The target was a DUF1652 domain-containing protein from Pseudomonas, possibly a single domain of it, with the sequence: MHRLTAKIRSALPSDTPFALDVHDEVIELTISDPASSSVISRLLYQRHLENRGLLDTLVNDIQAELLRNRCGTY

The starting binder was an antibody Fv with the sequences: VH: EVQLQQSGTVLARPGTSVKMSCKASGYDFTFYIMHWVKQRPGQGLEWIGSIDPYDGYTNYKQKFKGKAKLTAVTSASTAYMEVNSLTNEDSAVYYCTRTDVVRTKLYWGQGTLVTVSA VL: DIQMTQTTSSLSASLGDRVTIGCRASQDVRNYVNWYQQKPDGAVRLLIYYASKLESGVPSRFSGSGSGTHFSLTISNLEQEDIGTYFCHQGFYERHTFGSGTKLEIK

The site combined a strand surface, including H23, V26, E28, S41, L43 and Y45, with a helical region carrying R47, H48, L54 and T57 and a loop bearing E50 and N51. Initially, VL lay mainly against the strands and VH mainly against the helices and loop. Binder residues are prefixed VH or VL and numbered sequentially along each chain; unprefixed residues belong to the target.

All structures and outcomes described here were computed, and remain plausible predictions without experimental verification. Each candidate was made from and compared with the reference, the best design up to that point.

## Candidate 1: VL Y32H

The model indicated that VL Y32H weakened the interface. In the starting design, this CDR-L1 tyrosine hydrogen-bonded to E28 and S41 and rested against E28 and L43. The variant could not be placed reliably, so it was only an inference that the smaller, more polar histidine failed to span these partners.

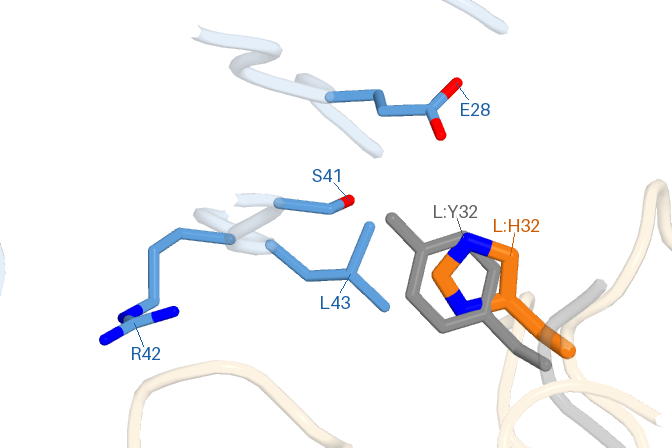
VL Y32H overlaid on the reference pose, with the old side chain in gray, the new one in orange and target residues E28, S41, R42 and L43 in blue. The close-ups each come from a single predicted structure, whose polar contacts are dashed; the text goes by what most predictions agree on, which may be fewer bonds.

## Candidate 2: VH Y57D

The predicted outcome of VH Y57D was a loss of engagement. The CDR-H2 tyrosine had lain against R47. Aspartate could in principle pair with that arginine, but no dependable pose emerged, suggesting that a short carboxylate was a poor substitute for the ring's broad surface.

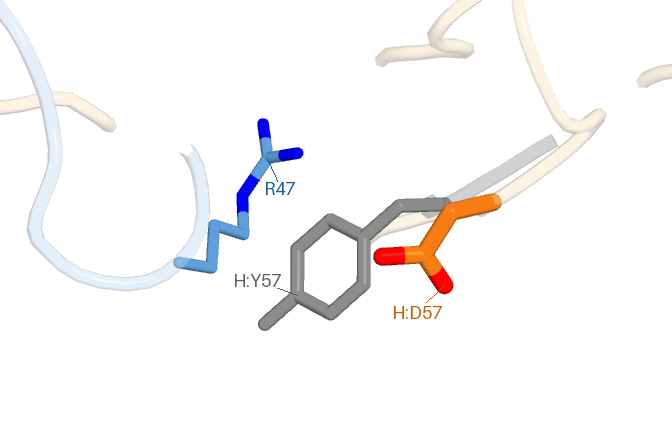
VH Y57D overlaid on the reference pose, beside R47.

## Candidate 3: VL F92L

When VL F92L was tried, modelled binding dropped. The CDR-L3 phenylalanine had covered H23, V26 and L43 on the strands. Leucine retained hydrophobicity but probably covered less of this patch, although the variant's position was too uncertain to tell.

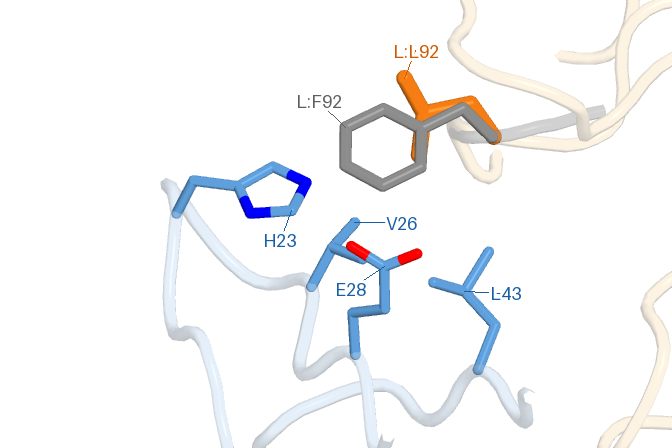
VL F92L with H23, V26, E28 and L43.

## Candidate 4: VL Y32Q

According to the model, VL Y32Q weakened the interface, and the complex had no well-defined arrangement. Glutamine, like histidine, can form hydrogen bonds, yet neither made up for the tyrosine that had met E28, S41 and L43. Polarity alone therefore seemed insufficient here.

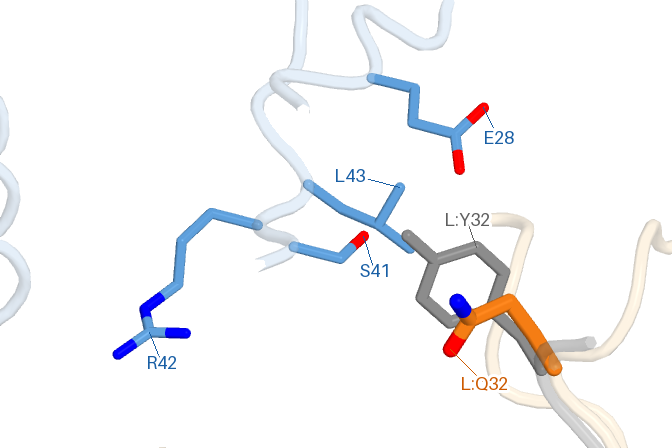
VL Y32Q overlaid on the reference pose, with E28, S41, R42 and L43.

## Candidate 5: VH D55F

For VH D55F, the computed outcome was a large improvement in engagement. The CDR-H2 aspartate had only grazed R47, whereas phenylalanine settled against E50 and N51. Replacing a negative charge with a packing surface plausibly suited this glutamate-bearing loop.

Neighbouring contacts also shifted. VH T30 gained a backbone hydrogen bond to N51, VH Y32 reached T57 and VH I33 met L54. Meanwhile, R47 lost its salt bridge to VH D52 and its packing with VH Y57, and VH Y54 drew back from N51. This candidate became the reference.

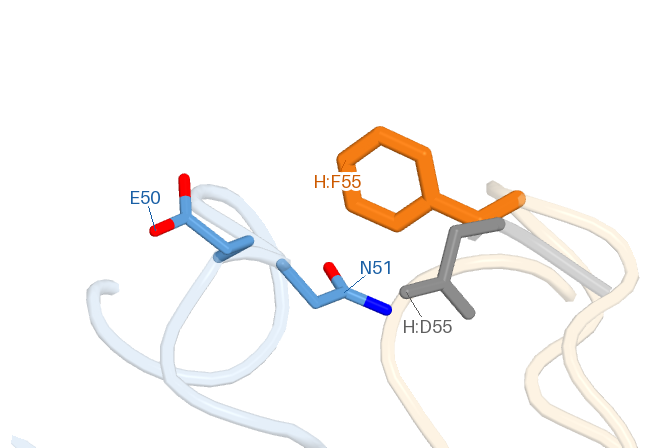
VH D55F with E50 and N51, the earlier binder overlaid on the new pose.

## Candidate 6: VH T30N

With VH T30N, predicted binding fell sharply. The CDR-H1 threonine had made a backbone hydrogen bond to N51, while asparagine kept no stable contact. VH Y32 lost T57, VH I33 lost H48 and L54, and the earlier CDR-H2 contacts with R47 and N51 returned. Threonine may thus have supported the loop arrangement that accompanied VH D55F.

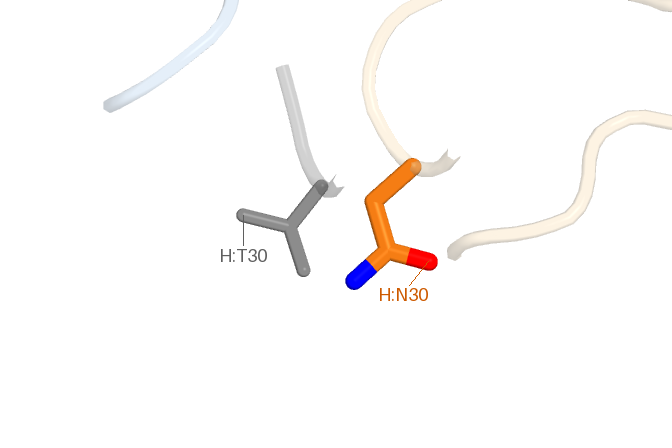
Close-up of VH T30N, with no target residue near enough to be drawn.

## Candidate 7: VH V102K

In the model, VH V102K strengthened the interface. The CDR-H3 valine had touched R42, L58 and D61 and formed a backbone hydrogen bond to R42. Lysine still lay against R42 but brought its positive charge close to both R42 and R68, which by itself did not explain a gain.

The benefit may have come from its neighbours: VH R103 was no longer near those two arginines, and VH V101 exchanged L54 for T57, L58 and D61. The reference now carried VH D55F + VH V102K.

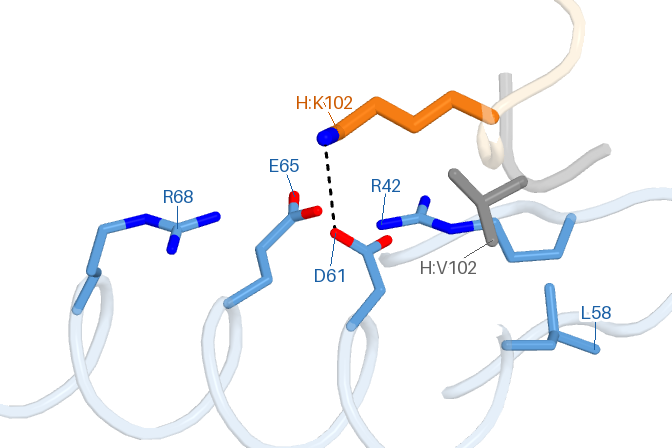
VH V102K with R42, L58, D61, E65 and R68.

## Candidate 8: VL F92R

The expected result of VL F92R was a large loss of engagement. In this reference, the phenylalanine sat against V26, E28 and L43, with a backbone hydrogen bond to Y45. Arginine yielded no trustworthy pose. Despite the nearby E28, a flexible, charged side chain was probably ill suited to the nonpolar V26 and L43.

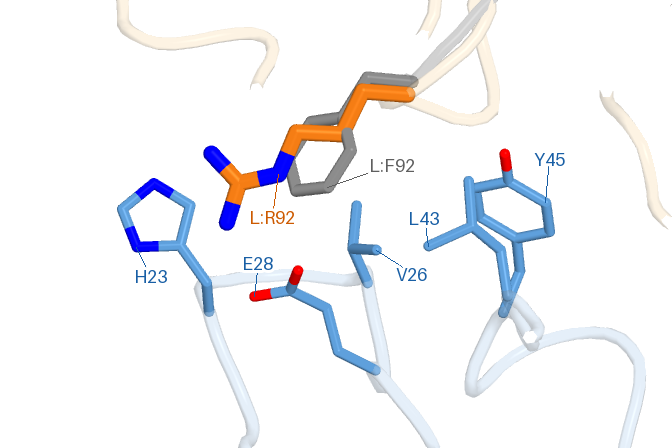
VL F92R overlaid on the reference pose, with H23, V26, E28, L43 and Y45.

## Candidate 9: VL F92L

VL F92L was tried on the updated reference, and computed binding declined. Leucine preserved the L43 contact and the backbone hydrogen bond to Y45 but did not reach V26 or E28, supporting the idea that it was too small. Elsewhere, VH R103 lost its packing against L43 and Y45. New contacts from VH T104 to L43 and from VL Y32 to E28 apparently did not compensate.

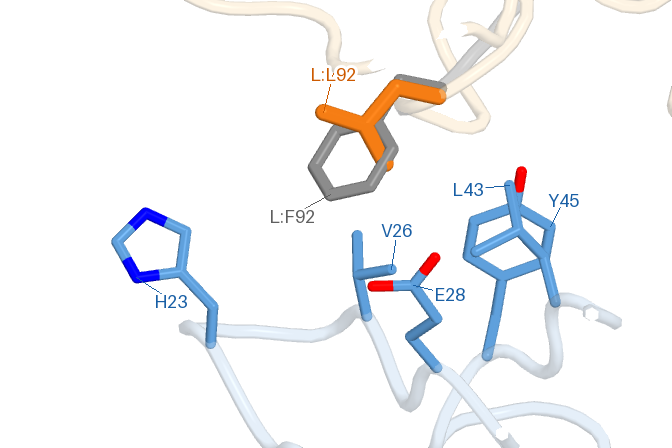
VL F92L with H23, V26, E28, L43 and Y45.

## Candidate 10: VH R103D

The model indicated that VH R103D greatly weakened the interface. This CDR-H3 arginine had stretched across L43 and Y45 and hydrogen-bonded to Y45, whereas aspartate made no lasting contact. A long aliphatic stem with a hydrogen-donating tip seemed to suit the position, although length and charge changed together and could not be separated.

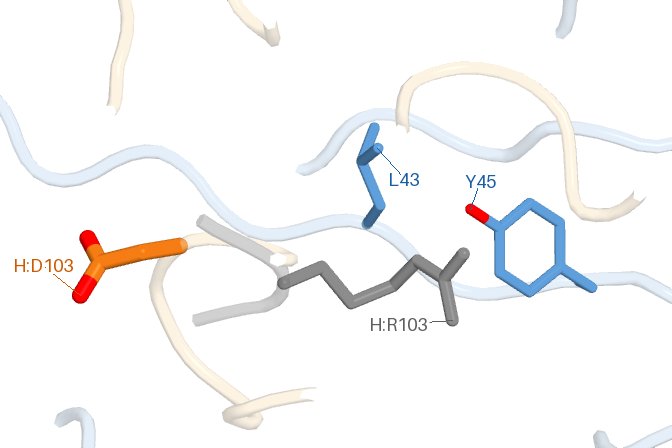
VH R103D with L43 and Y45.

## Candidate 11: VH Y54N

The predicted outcome of VH Y54N was improved engagement. Both tyrosine and asparagine only brushed N51 from CDR-H2, so direct contacts did not account for the difference. VH Y57 gained a hydrogen bond to E50, while VL E94 lost one to H48. Removing a bulky, little-used ring may have let the binder loop settle. The mutation joined VH D55F + VH V102K in the reference.

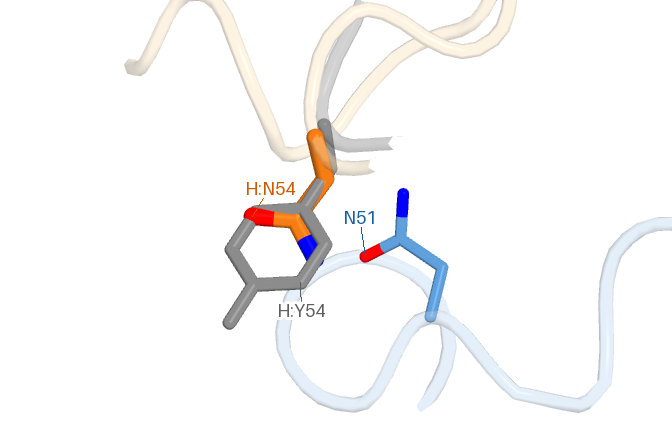
VH Y54N beside N51.

## Candidate 12: VH I33D

When VH I33D was introduced, modelled binding dropped. The CDR-H1 isoleucine had nestled against H48 and L54; aspartate instead formed a salt bridge with R47. VH D52 also switched from N51 to R47, and VH Y32 lost T57. The added charge pairs appeared to be worth less than the packing and the N51 hydrogen bond they replaced.

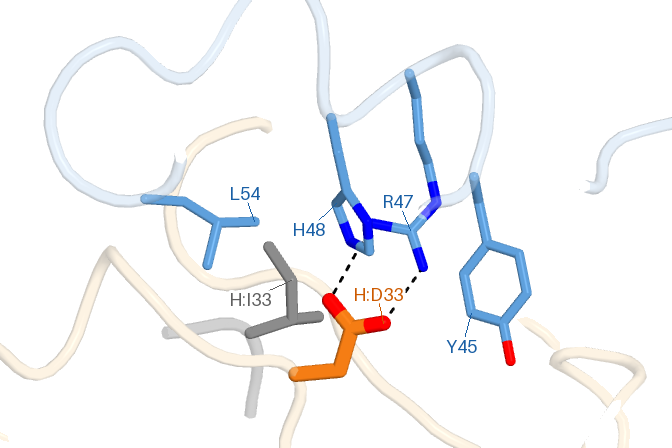
VH I33D with Y45, R47, H48 and L54.

## Candidate 13: VL F92Y

According to the model, VL F92Y left the interface about as strong as before. Tyrosine kept the phenylalanine's contacts with V26, E28, L43 and Y45 and added hydrogen bonds to H23 and E28. Their value may have been offset by the cost of desolvating the hydroxyl, or by the loss of a salt bridge that VH K102 made with D61 in the reference. The mutation was not retained.

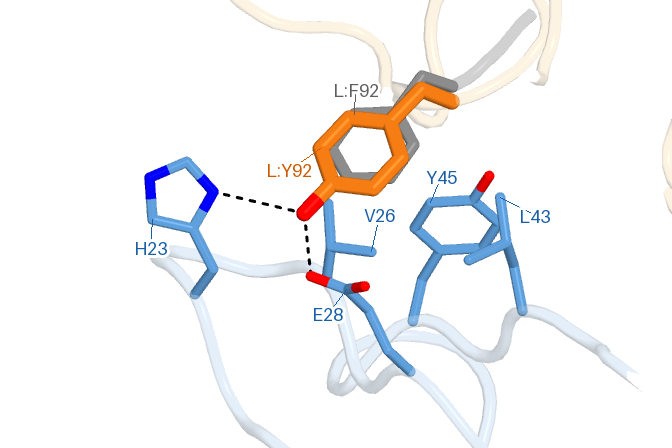
VL F92Y with H23, V26, E28, L43 and Y45.

## Candidate 14: VL F92H

For VL F92H, the computed result was a severe loss of engagement, with no reliable placement of the binder. Histidine is aromatic, but smaller and more polar than phenylalanine. Taken with the leucine, arginine and tyrosine variants, this suggested that the patch around V26 and L43 preferred a large, mostly nonpolar ring.

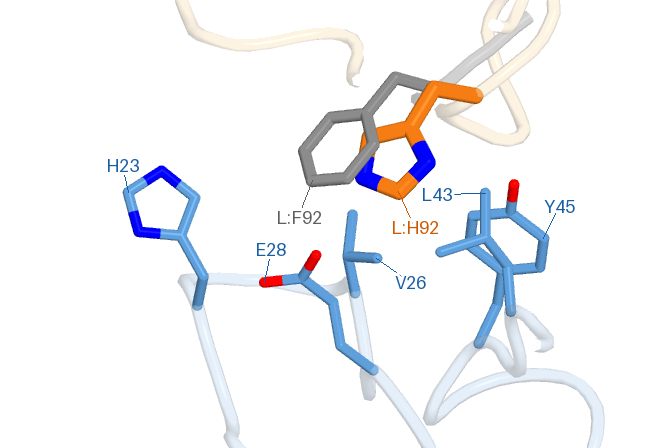
VL F92H overlaid on the reference pose, with H23, V26, E28, L43 and Y45.

## Candidate 15: VL R30Y

VL R30Y was tried, and predicted binding fell steeply. The CDR-L1 arginine had formed a salt bridge with E28, which neutral tyrosine could not reproduce. Loss of that pairing was a likely cause, although the variant's pose remained unresolved.

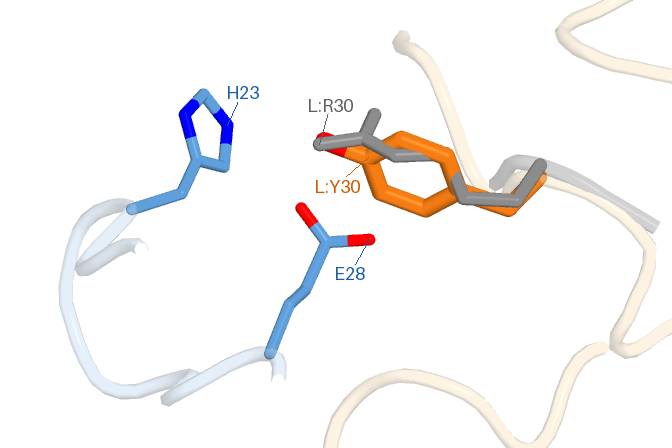
VL R30Y overlaid on the reference pose, with H23 and E28.

## The final design and the target's preferences

The best design, VH Y54N + VH D55F + VH V102K, was predicted to engage the target far better than the starting Fv, through a confidently modelled interface.

Its sequences were: VH: EVQLQQSGTVLARPGTSVKMSCKASGYDFTFYIMHWVKQRPGQGLEWIGSIDPNFGYTNYKQKFKGKAKLTAVTSASTAYMEVNSLTNEDSAVYYCTRTDVKRTKLYWGQGTLVTVSA VL: DIQMTQTTSSLSASLGDRVTIGCRASQDVRNYVNWYQQKPDGAVRLLIYYASKLESGVPSRFSGSGSGTHFSLTISNLEQEDIGTYFCHQGFYERHTFGSGTKLEIK

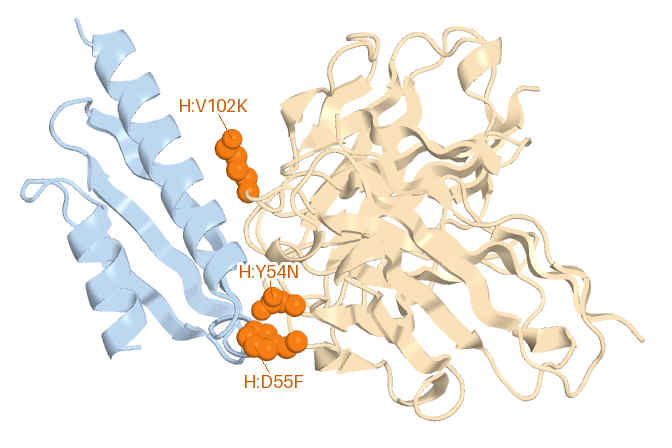
The whole final complex, with the target in pale blue, the binder in pale orange and the side chains of VH Y54N + VH D55F + VH V102K as orange spheres.

On the strands, the predictions favored phenylalanine or tyrosine at VL 92 over V26 and L43, tyrosine at VL 32 beside L43, arginine at VL 30 opposite E28, and arginine at VH 103 across L43 and Y45. Around the helices and loop, they favored phenylalanine at VH 55 against E50 and N51, hydrophobic isoleucine at VH 33, threonine at VH 30 and tyrosine at VH 57. Asparagine at VH 54 and lysine at VH 102 were also preferred, probably through effects on neighbouring residues.

The predictions argued against smaller or charged replacements for the rings at VL 32 and VL 92, removal of the charge at VL 30, asparagine at VH 30, and aspartate at VH 33, VH 55, VH 57 or VH 103. Overall, they favored preserving close packing over adding polar contacts, particularly a salt bridge to R47 gained at the expense of contact with L54 and T57.